User: The target is the S4 RNA-binding domain of Vibrio cholerae ribosomal small subunit pseudouridine synthase A, and the binder is an antibody Fv.

Target: MRLDKFLCDALGTTRKEATQLLKSGEVTVDDVVQKSGAFKLKETSCVEWQGREITLHGPRYIMMHKP

Starting design: VH: EVQLVESGGGLVQPGGSLRLSCAASGFTSSIYFMHWVRQAPGKGLEWVASIFVPLSLTSYADSVKGRFTISADTSKNTAYLQMNSLRAEDTAVYYCARKELSDDPDSLVPLGLAYWGQGTLVTVSS VL: DIQMTQSPSSLSASVGDRVTITCRASQSISYNLAWYQQKPGKAPKLLIYSASILQSGVPSRFSGSRSGTDFTLTISSLQPEDFATYYCQQLYRLYTFGQGTKVEIK

Computed backbone of the complex, before any changes:
């Protein structure tokens, strides 16, 4: 799955908003900053914003992520 | 041409509440980060809170979680910091700062806080 | 949380000196580091972003570098207007500042 599609689905964003969030440099995949929406996620990929894991099941899991 | 102006600072008793405002003018992007950064007298900078606009993605420093709430009103180009349960250690100059993003896919976006207001003083004292 | 350890806490220098200020992150933060200058009574001013990229309008005597979790701000030839306090900030996970470095006239 493309990273930008993943953010749109997980966060309920537009494609433009997802692209701008990625350009900000604040999203990581497996602790590596990813700025490209075309980046291909693996099933094991961990997508984070501000140390909070983003999942397709919504923000509830993100809020339980450790500090 | 671009400007950030904080307001709402003042003297408040411990346990009290105060709402800070950050009015923005001259900015053209609809997608941006707003931050609150504070500085106690004679001390260093401390990040307080941030919001990614137009999404309601917020983050807070541990020292203010549960007491402070950052928000934005895009129709007024204004960000807010609602401060509750104030303590003496919250005494500081509060700056708002902005990281503006661009719709241009080729533009370089600074990974830092390029725009700052001049600050508003909050004093928490009996 | 990510701690930013800035050193030295203060230094004295003369006009024309080469000045080096260091920040160490408590974990990897990639290139997500900014440097700021602050003069008394003024808001901070962004100098360097993404560890090494000079902000528009900042003199070329300022430079930044990264080696692992160690980040360095260098002023190649100190000018009278450079006496100020300097802060690093990580923007990888939250937005933690270092404690600052005051650069004073010798």
């Amino acid at each position: 799955m493309r990273l930008d599609k993943f953010l749109c689905d997980a966060l309920g964003t537009t494609r433009k908003e997802a692209t701008q969030l990625l350009k900000s440099g604040e999203v990581t995949v497996d602790d590596v900053v990813q700025k490209s929406g075309a980046f291909k996620l693996k099933e094991t990929s961990c997508v984070e914003w501000q140390g909070r894991e983003i999942t397709l099941h919504g923000p509830r899991y993100i809020m339980m992520h450790k500090p | 041409e671009v400007q950030l102006v904080e307001s709402g600072g003042g003297l408040v008793q411990p346990g009290g509440s105060l709402r800070l405002s950050c009015a923005a003018s001259g900015f053209t992007s609809s997608i941006y980060f707003m931050h609150w950064v504070r500085q106690a007298p004679g001390k260093g900078l401390e990040w307080v809170a941030s919001i990614f606009v137009p999404l309601s993605l917020t983050s807070y420093a541990d020292s203010v979680k549960g007491r402070f709430t950052i928000s934005a009103d895009t129709s007024k180009n204004t960000a807010y910091l609602q401060m509750n349960s104030l303590r003496a250690e919250d005494t500081a100059v509060y700056y708002c700062a902005r990281k503006e993003l661009s719709d241009d896919p080729d533009s370089l976006v600074p990974l830092g806080l390029a725009y700052w207001g001049q600050g508003t003083l909050v004093t928490v004292s009996s | 949380d990510i701690q930013m350890t800035q050193s030295p806490s203060s230094l004295s220098a003369s006009v024309g000196d080469r000045v080096t200020i260091t920040c160490r992150a408590s974990q990897s933060i990639s290139y997500n580091l900014a440097w700021y200058q602050q003069k008394p009574g003024k808001a901070p001013k962004l100098l360097i972003y993404s560890a090494s990229i000079l902000q528009s309008g900042v003199p070329s005597r300022f430079s930044g570098s990264r080696s692992g979790t160690d980040f360095t701000l260098t002023i190649s030839s100190l000018q009278p207007e450079d006496f100020a306090t300097y802060y690093c900030q990580q923007l990888y996970r939250l937005y933690t500042f270092g404690q600052g470095t005051k650069v004073e006239i010798k």

How does it sit?

Model: Every structure and binding outcome here comes from computation, not experiment. Numbering is sequential along each chain.

The heavy chain's loops cover the target's helical stretch from K16 to S24 and reach its strand residues W49 and R52. The light chain, mostly through CDR-L3, meets target G25, T28, V33, Q50 and G51. Both chains touch target E26.

User: Heavy L101 rests against target Q20, and light S30 grazes target V33. Characterise the binding outcome of heavy L101D + light S30G.

Model: Impaired binding is predicted. Neither new residue keeps a steady contact. Heavy K99 and D103 also lose packing, and light Y92 loses its hydrogen bond to target D31. Removing the leucine may loosen CDR-H3, but this mutant cannot separate the swaps.

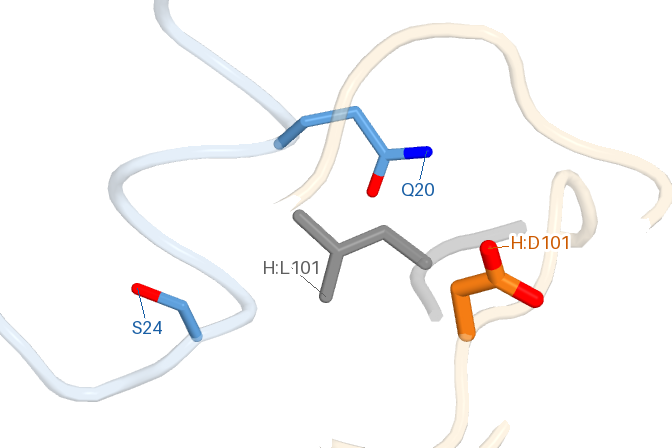
Heavy L101D near target Q20 and S24, with the old side chain gray, the new one orange and target residues blue. Dashes in these pictures mark polar contacts in a single prediction; the text follows the consensus of the predictions, so the two can differ.

User: Heavy K99 forms a salt bridge with target E26, lies against target S24 and hydrogen-bonds to its backbone. Is heavy K99Q going to bind worse?

Model: Yes, far worse in the prediction, with no reliable pose. Glutamine can hydrogen-bond but has no charge, so losing the salt bridge is the likely cause.

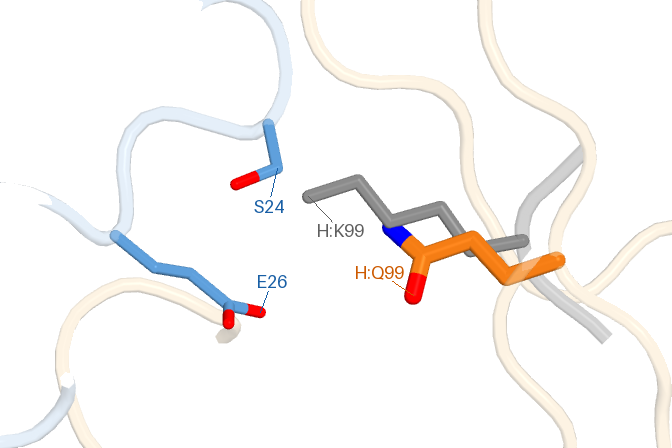
Heavy K99Q with target S24 and E26.

User: Light R93 touches target G51, while light Y95 packs and hydrogen-bonds with target E26 and Q50. Following light R93H + Y95T, how does the binder compare with the current lead?

Model: It is predicted to bind far worse, and its placement is uncertain. Threonine probably cannot reach the tyrosine's partners, though either swap could contribute. The starting design remains the current lead.

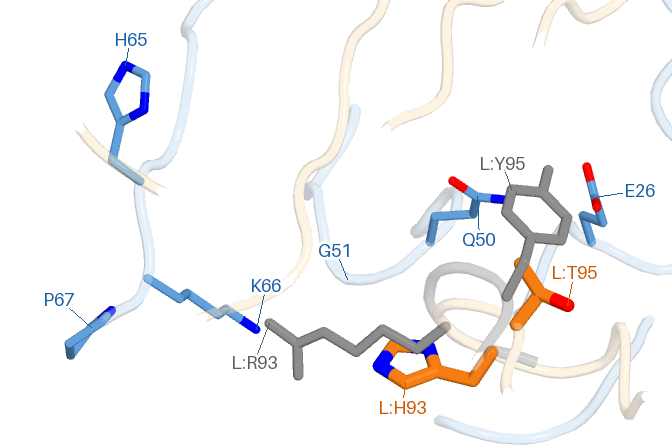
Light R93H + Y95T with target residues including E26, Q50 and G51.

User: Light L91, in CDR-L3, only brushes target E26. Is the effect of light L91F on affinity positive, negative, or null?

Model: Positive, as modelled. Light F91 gains a hydrogen bond to target Q50 through its own backbone, so the ring may help indirectly by settling the loop. This mutant becomes the current lead.

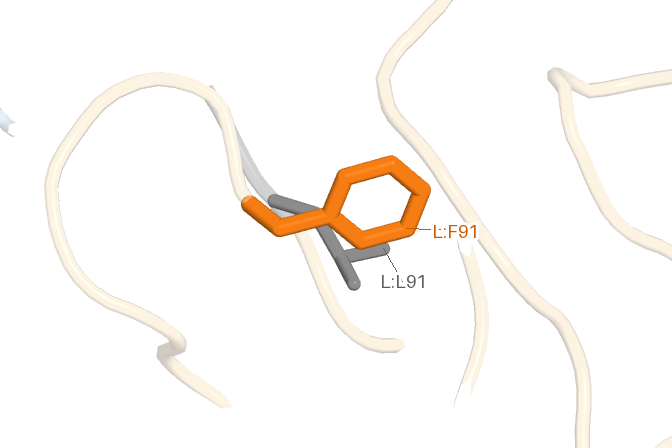
Light L91F, with no target residue close enough to draw.

User: The backbone of light L94 hydrogen-bonds to target Q50. True or false: light L94P would cost some binding.

Model: True, predicted binding drops. The bond disappears and the proline only skims target Q50. Proline lacks an amide hydrogen and restricts the backbone, either of which could explain the loss.

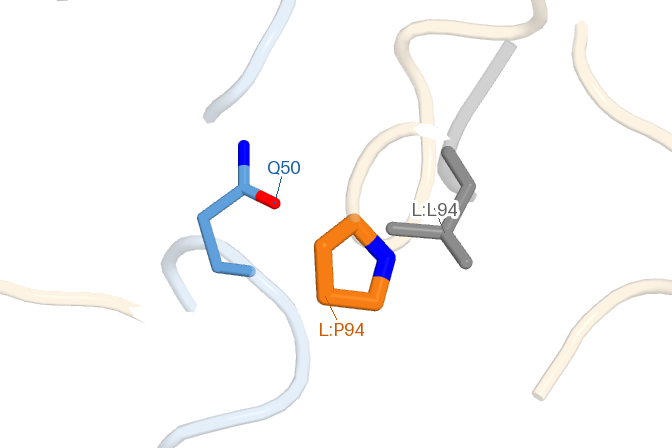
Light L94P with target Q50.

User: In CDR-H3, heavy L101 now touches target Q20 and S24, and heavy V109 touches target K23. Characterise the outcome of heavy L101D + V109I.

Model: Computed binding is impaired. Heavy I109 keeps the contact with target K23, but heavy D101 has no steady partner. Despite new contacts elsewhere, heavy K99 loses packing against target S24 and light F91 loses its bond to target Q50. The aspartate is the likelier cause, though it is not isolated here.

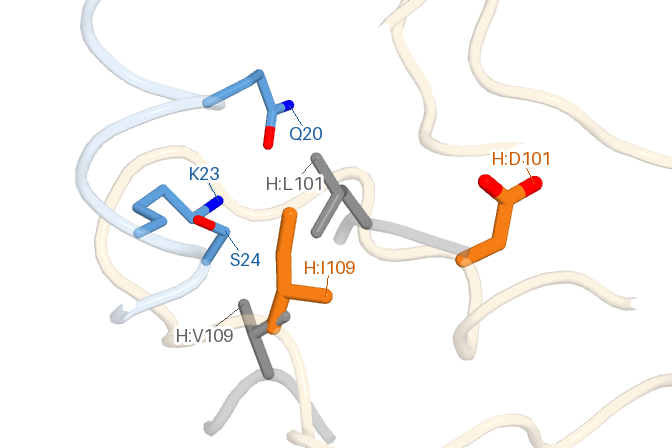
Heavy L101D + V109I with target Q20, K23 and S24, the old binder laid onto the new pose.

User: Heavy P54, in CDR-H2, sits against target E17. Is heavy P54Y going to bind worse?

Model: Yes, it is expected to bind far worse. Tyrosine still touches target E17, so the contacts do not explain this. Proline may hold a loop shape that tyrosine cannot.

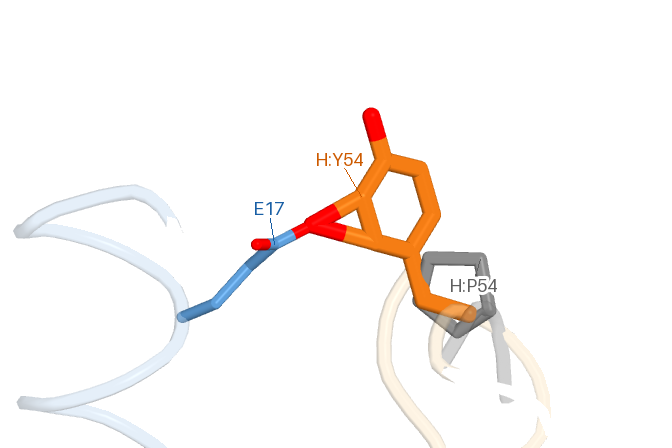
Heavy P54Y with target E17, the old binder laid onto the new pose.

User: Heavy K99 holds target S24 and E26. Light R93 touches target G51 and now forms a salt bridge with target E48. Following heavy K99Q + light R93Y, how does the binder compare with the current lead?

Model: Predicted binding is far worse, with no trustworthy pose. Both swaps remove a positive charge that paired with a target glutamate. Heavy K99Q was very damaging alone, so this says little about the light swap.

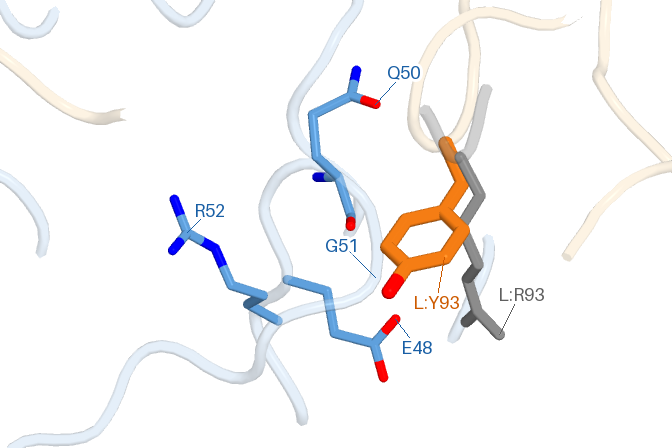
Light R93Y with target E48, Q50, G51 and R52, the mutant laid onto the earlier design's pose.

User: Heavy S107 grazes target K23. Light Y95 hydrogen-bonds to target E26 and lies against both it and Q50. Is the effect of heavy S107N + light Y95L positive, negative, or null?

Model: Strongly negative for predicted affinity. Heavy N107 has no steady contact, and light L95 only brushes target Q50. Some contacts appear elsewhere, but heavy K99 and L111 let go of target S24. Losing the tyrosine's ring and hydroxyl is a plausible cause, although the swaps came together.

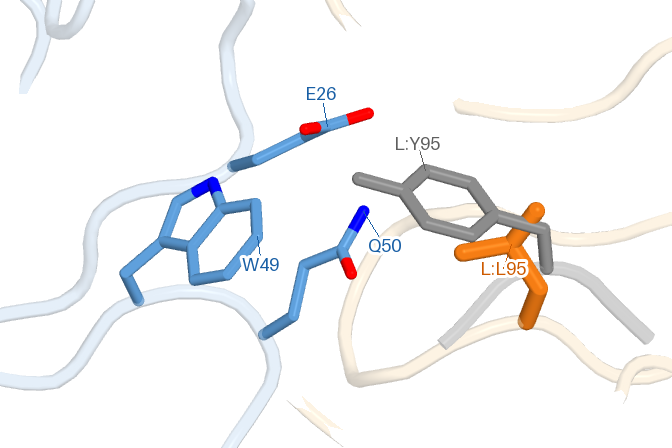
Light Y95L with target E26, W49 and Q50.

User: Heavy F33, in CDR-H1, presses against target S24 and E26. True or false: heavy F33N would cost some binding.

Model: True, modelled binding weakens. Asparagine hardly reaches target E26, and a new backbone bond from heavy S107 to target K23 does not compensate. The small polar side chain probably leaves space that the ring filled.

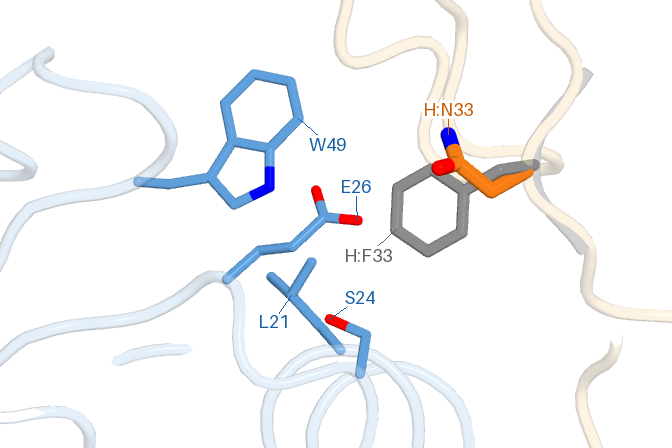
Heavy F33N with target L21, S24, E26 and W49.

User: Heavy L101 lies against target Q20 and S24. Characterise the outcome of heavy L101D alone.

Model: Impaired binding is predicted. Aspartate makes no steady contact, and heavy K99 loses both its packing and its hydrogen bond with target S24. That packing vanishes in all three mutants carrying this swap, suggesting the leucine both covers the helix and helps position the lysine.

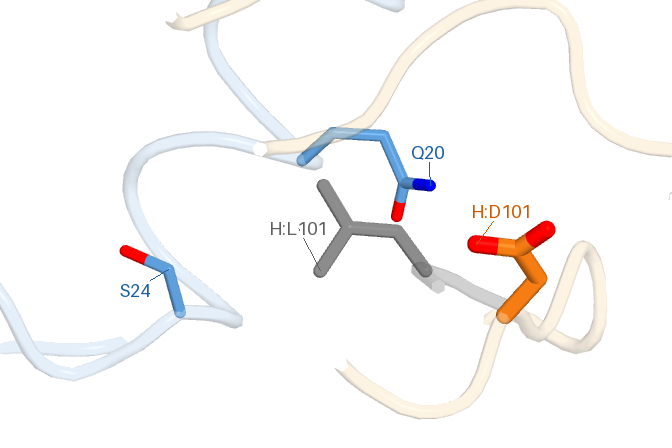
Heavy L101D with target Q20 and S24.

User: The backbone of heavy D104 bonds to target K23, and light Y95 engages target E26 and Q50. Is heavy D104P + light Y95L going to bind worse?

Model: Yes, far worse by prediction, with no dependable pose. Proline may distort CDR-H3. Every mutant replacing light Y95 has also fallen sharply, which points to the tyrosine without isolating it.

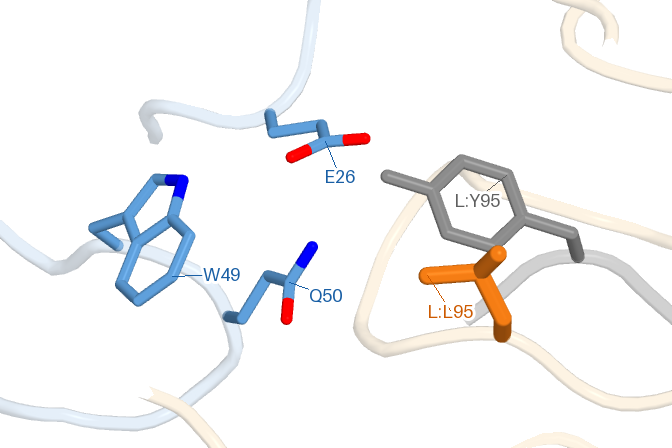
Light Y95L with target E26, W49 and Q50.

User: Light Y92 rests on target T28 and V33 and hydrogen-bonds to the backbone of target D31. Following light Y92W, how does the binder compare with the current lead?

Model: It is expected to bind worse. Tryptophan keeps the packing but loses the hydrogen bond, suggesting the tyrosine's hydroxyl matters. Light F91 also loses its bond to target Q50, and heavy L111 its contact with target S24.

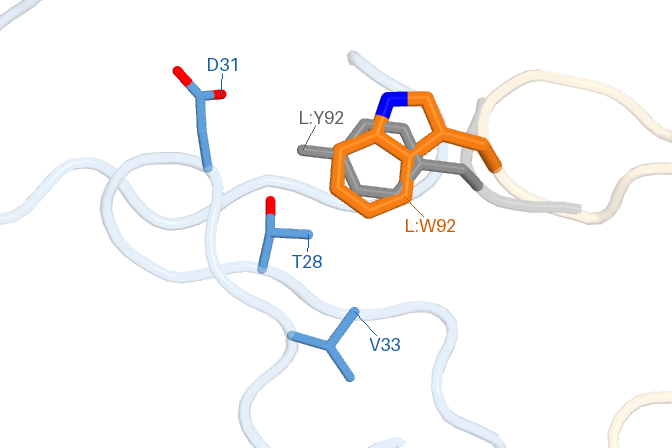
Light Y92W with target T28, D31 and V33.

User: Neither heavy L108 in CDR-H3 nor light Y31 in CDR-L1 steadily touches the target. Is the effect of heavy L108G + light Y31S positive, negative, or null?

Model: Positive for computed affinity. Neither new residue makes a steady contact, though heavy S59 now meets target W49. Trimming bulky side chains may let the loops settle, but the contacts explain little and neither swap can take sole credit. Both join light L91F in the current lead.

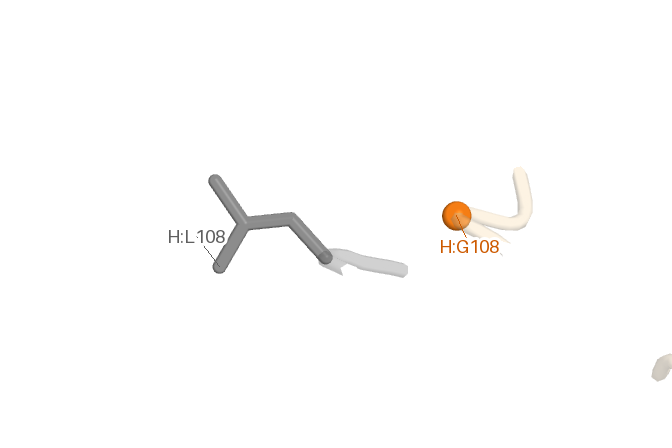
Heavy L108G, with no target residue close enough to draw.

User: In this lead, light R93 touches target G51. True or false: light R93Y alone would cost some binding.

Model: True, the predicted loss is large. Tyrosine touches both target Q50 and G51, so the contacts do not account for it. Arginine's charge may matter, although its salt bridge to target E48, seen in the previous lead, is not evident in this one.

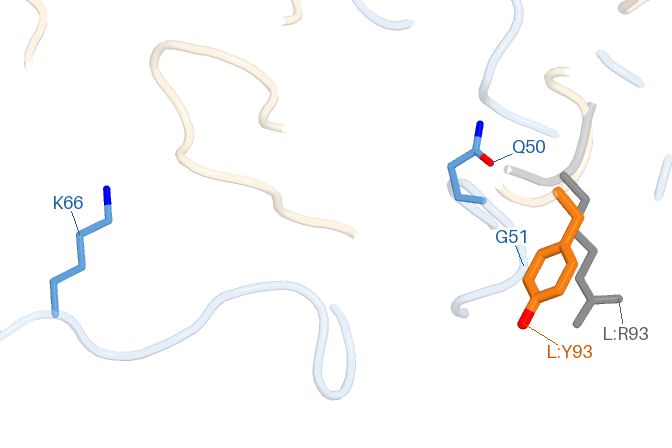
Light R93Y with target Q50, G51 and K66.

User: Heavy F52 leans on target L21, and light N32 hydrogen-bonds to the backbone of target G25. Characterise the outcome of heavy F52N + light N32K.

Model: Severely impaired binding is predicted, and the pose is too uncertain to read contacts from. The heavy swap may give up hydrophobic packing, while lysine may be too long for the light position. Either or both could be responsible.

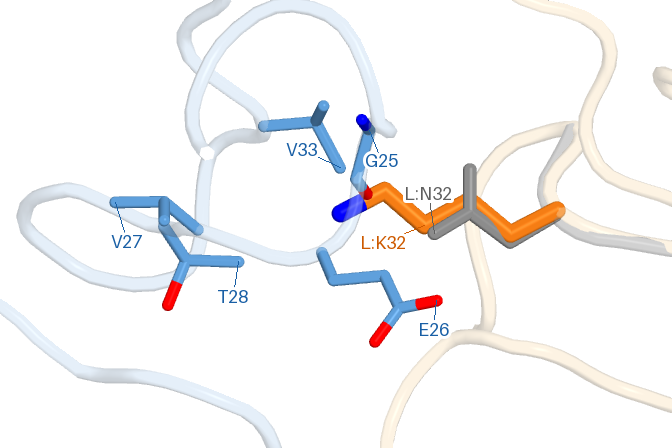
Light N32K with target G25, E26, V27, T28 and V33, the mutant laid onto the earlier design's pose.

User: Heavy L55, in CDR-H2, now touches target L11, T13 and E17. Is heavy L55I going to bind worse?

Model: No, it is predicted to bind better. Isoleucine keeps target L11 and T13 but no longer touches E17. Its branching may fit this patch better while keeping a nonpolar group away from the charged glutamate. The swap joins the current lead.

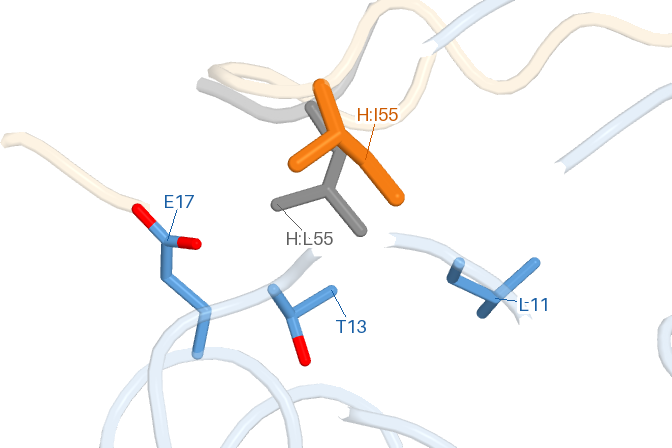
Heavy L55I with target L11, T13 and E17.

User: Heavy I31, in CDR-H1, lies across target K16, E17 and Q20. Following heavy I31D, how does the binder compare with the current lead?

Model: Modelled binding is worse. Aspartate gains a salt bridge with target K16 and a hydrogen bond to target Q20, but sits close to the like charge of target E17. Heavy L57 also loses contact with target L11. Repulsion and lost packing probably outweigh the new bonds.

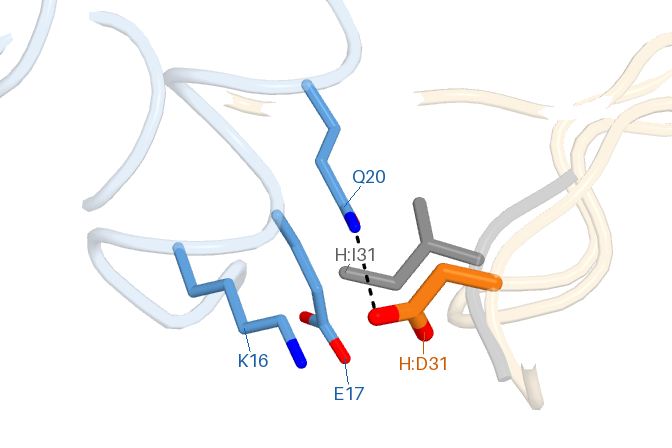
Heavy I31D with target K16, E17 and Q20.

User: Which design is best overall?

Model: The one carrying heavy L55I + L108G and light Y31S + L91F. It is predicted to bind far better than the start, with a confidently modelled interface.

Final design: VH: EVQLVESGGGLVQPGGSLRLSCAASGFTSSIYFMHWVRQAPGKGLEWVASIFVPISLTSYADSVKGRFTISADTSKNTAYLQMNSLRAEDTAVYYCARKELSDDPDSGVPLGLAYWGQGTLVTVSS VL: DIQMTQSPSSLSASVGDRVTITCRASQSISSNLAWYQQKPGKAPKLLIYSASILQSGVPSRFSGSRSGTDFTLTISSLQPEDFATYYCQQFYRLYTFGQGTKVEIK

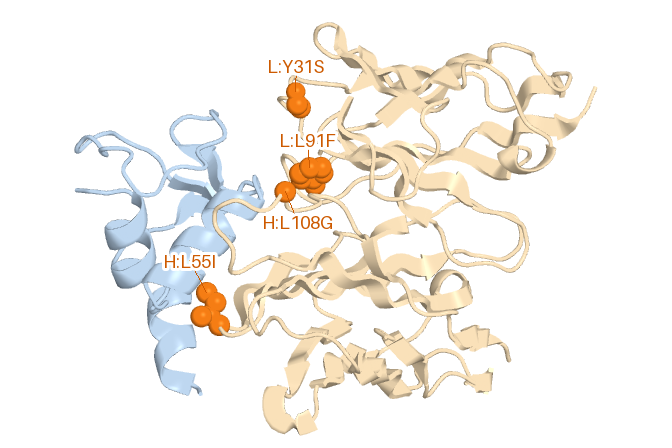
The whole final complex, with the target pale blue, the binder pale orange and side chains that differ from the start as orange spheres.

User: What does this target want from a binder?

Model: Around target S24 and E26, the predictions favor a positive charge at heavy K99, an aromatic ring at heavy F33 and a nonpolar side chain at heavy L101. They probably also favor tyrosine at light 95, though it was only replaced alongside other swaps.

Along the target's helical face, they favor nonpolar packing from heavy I31 and I55, with proline at heavy 54. In CDR-L3, they favor phenylalanine at light 91, tyrosine at light 92, arginine at light 93 and a backbone at light 94 that can bond to target Q50. Heavy F52 and light N32 look worth keeping, and small residues look useful at heavy 108 and light 31, but each pair was only changed together.

The predictions argue against aspartate at heavy 31 or 101, neutralising heavy K99 and proline at light 94. They also warn against judging by contacts alone: tyrosine at heavy 54 or light 93 still touches the target, yet computed binding falls sharply.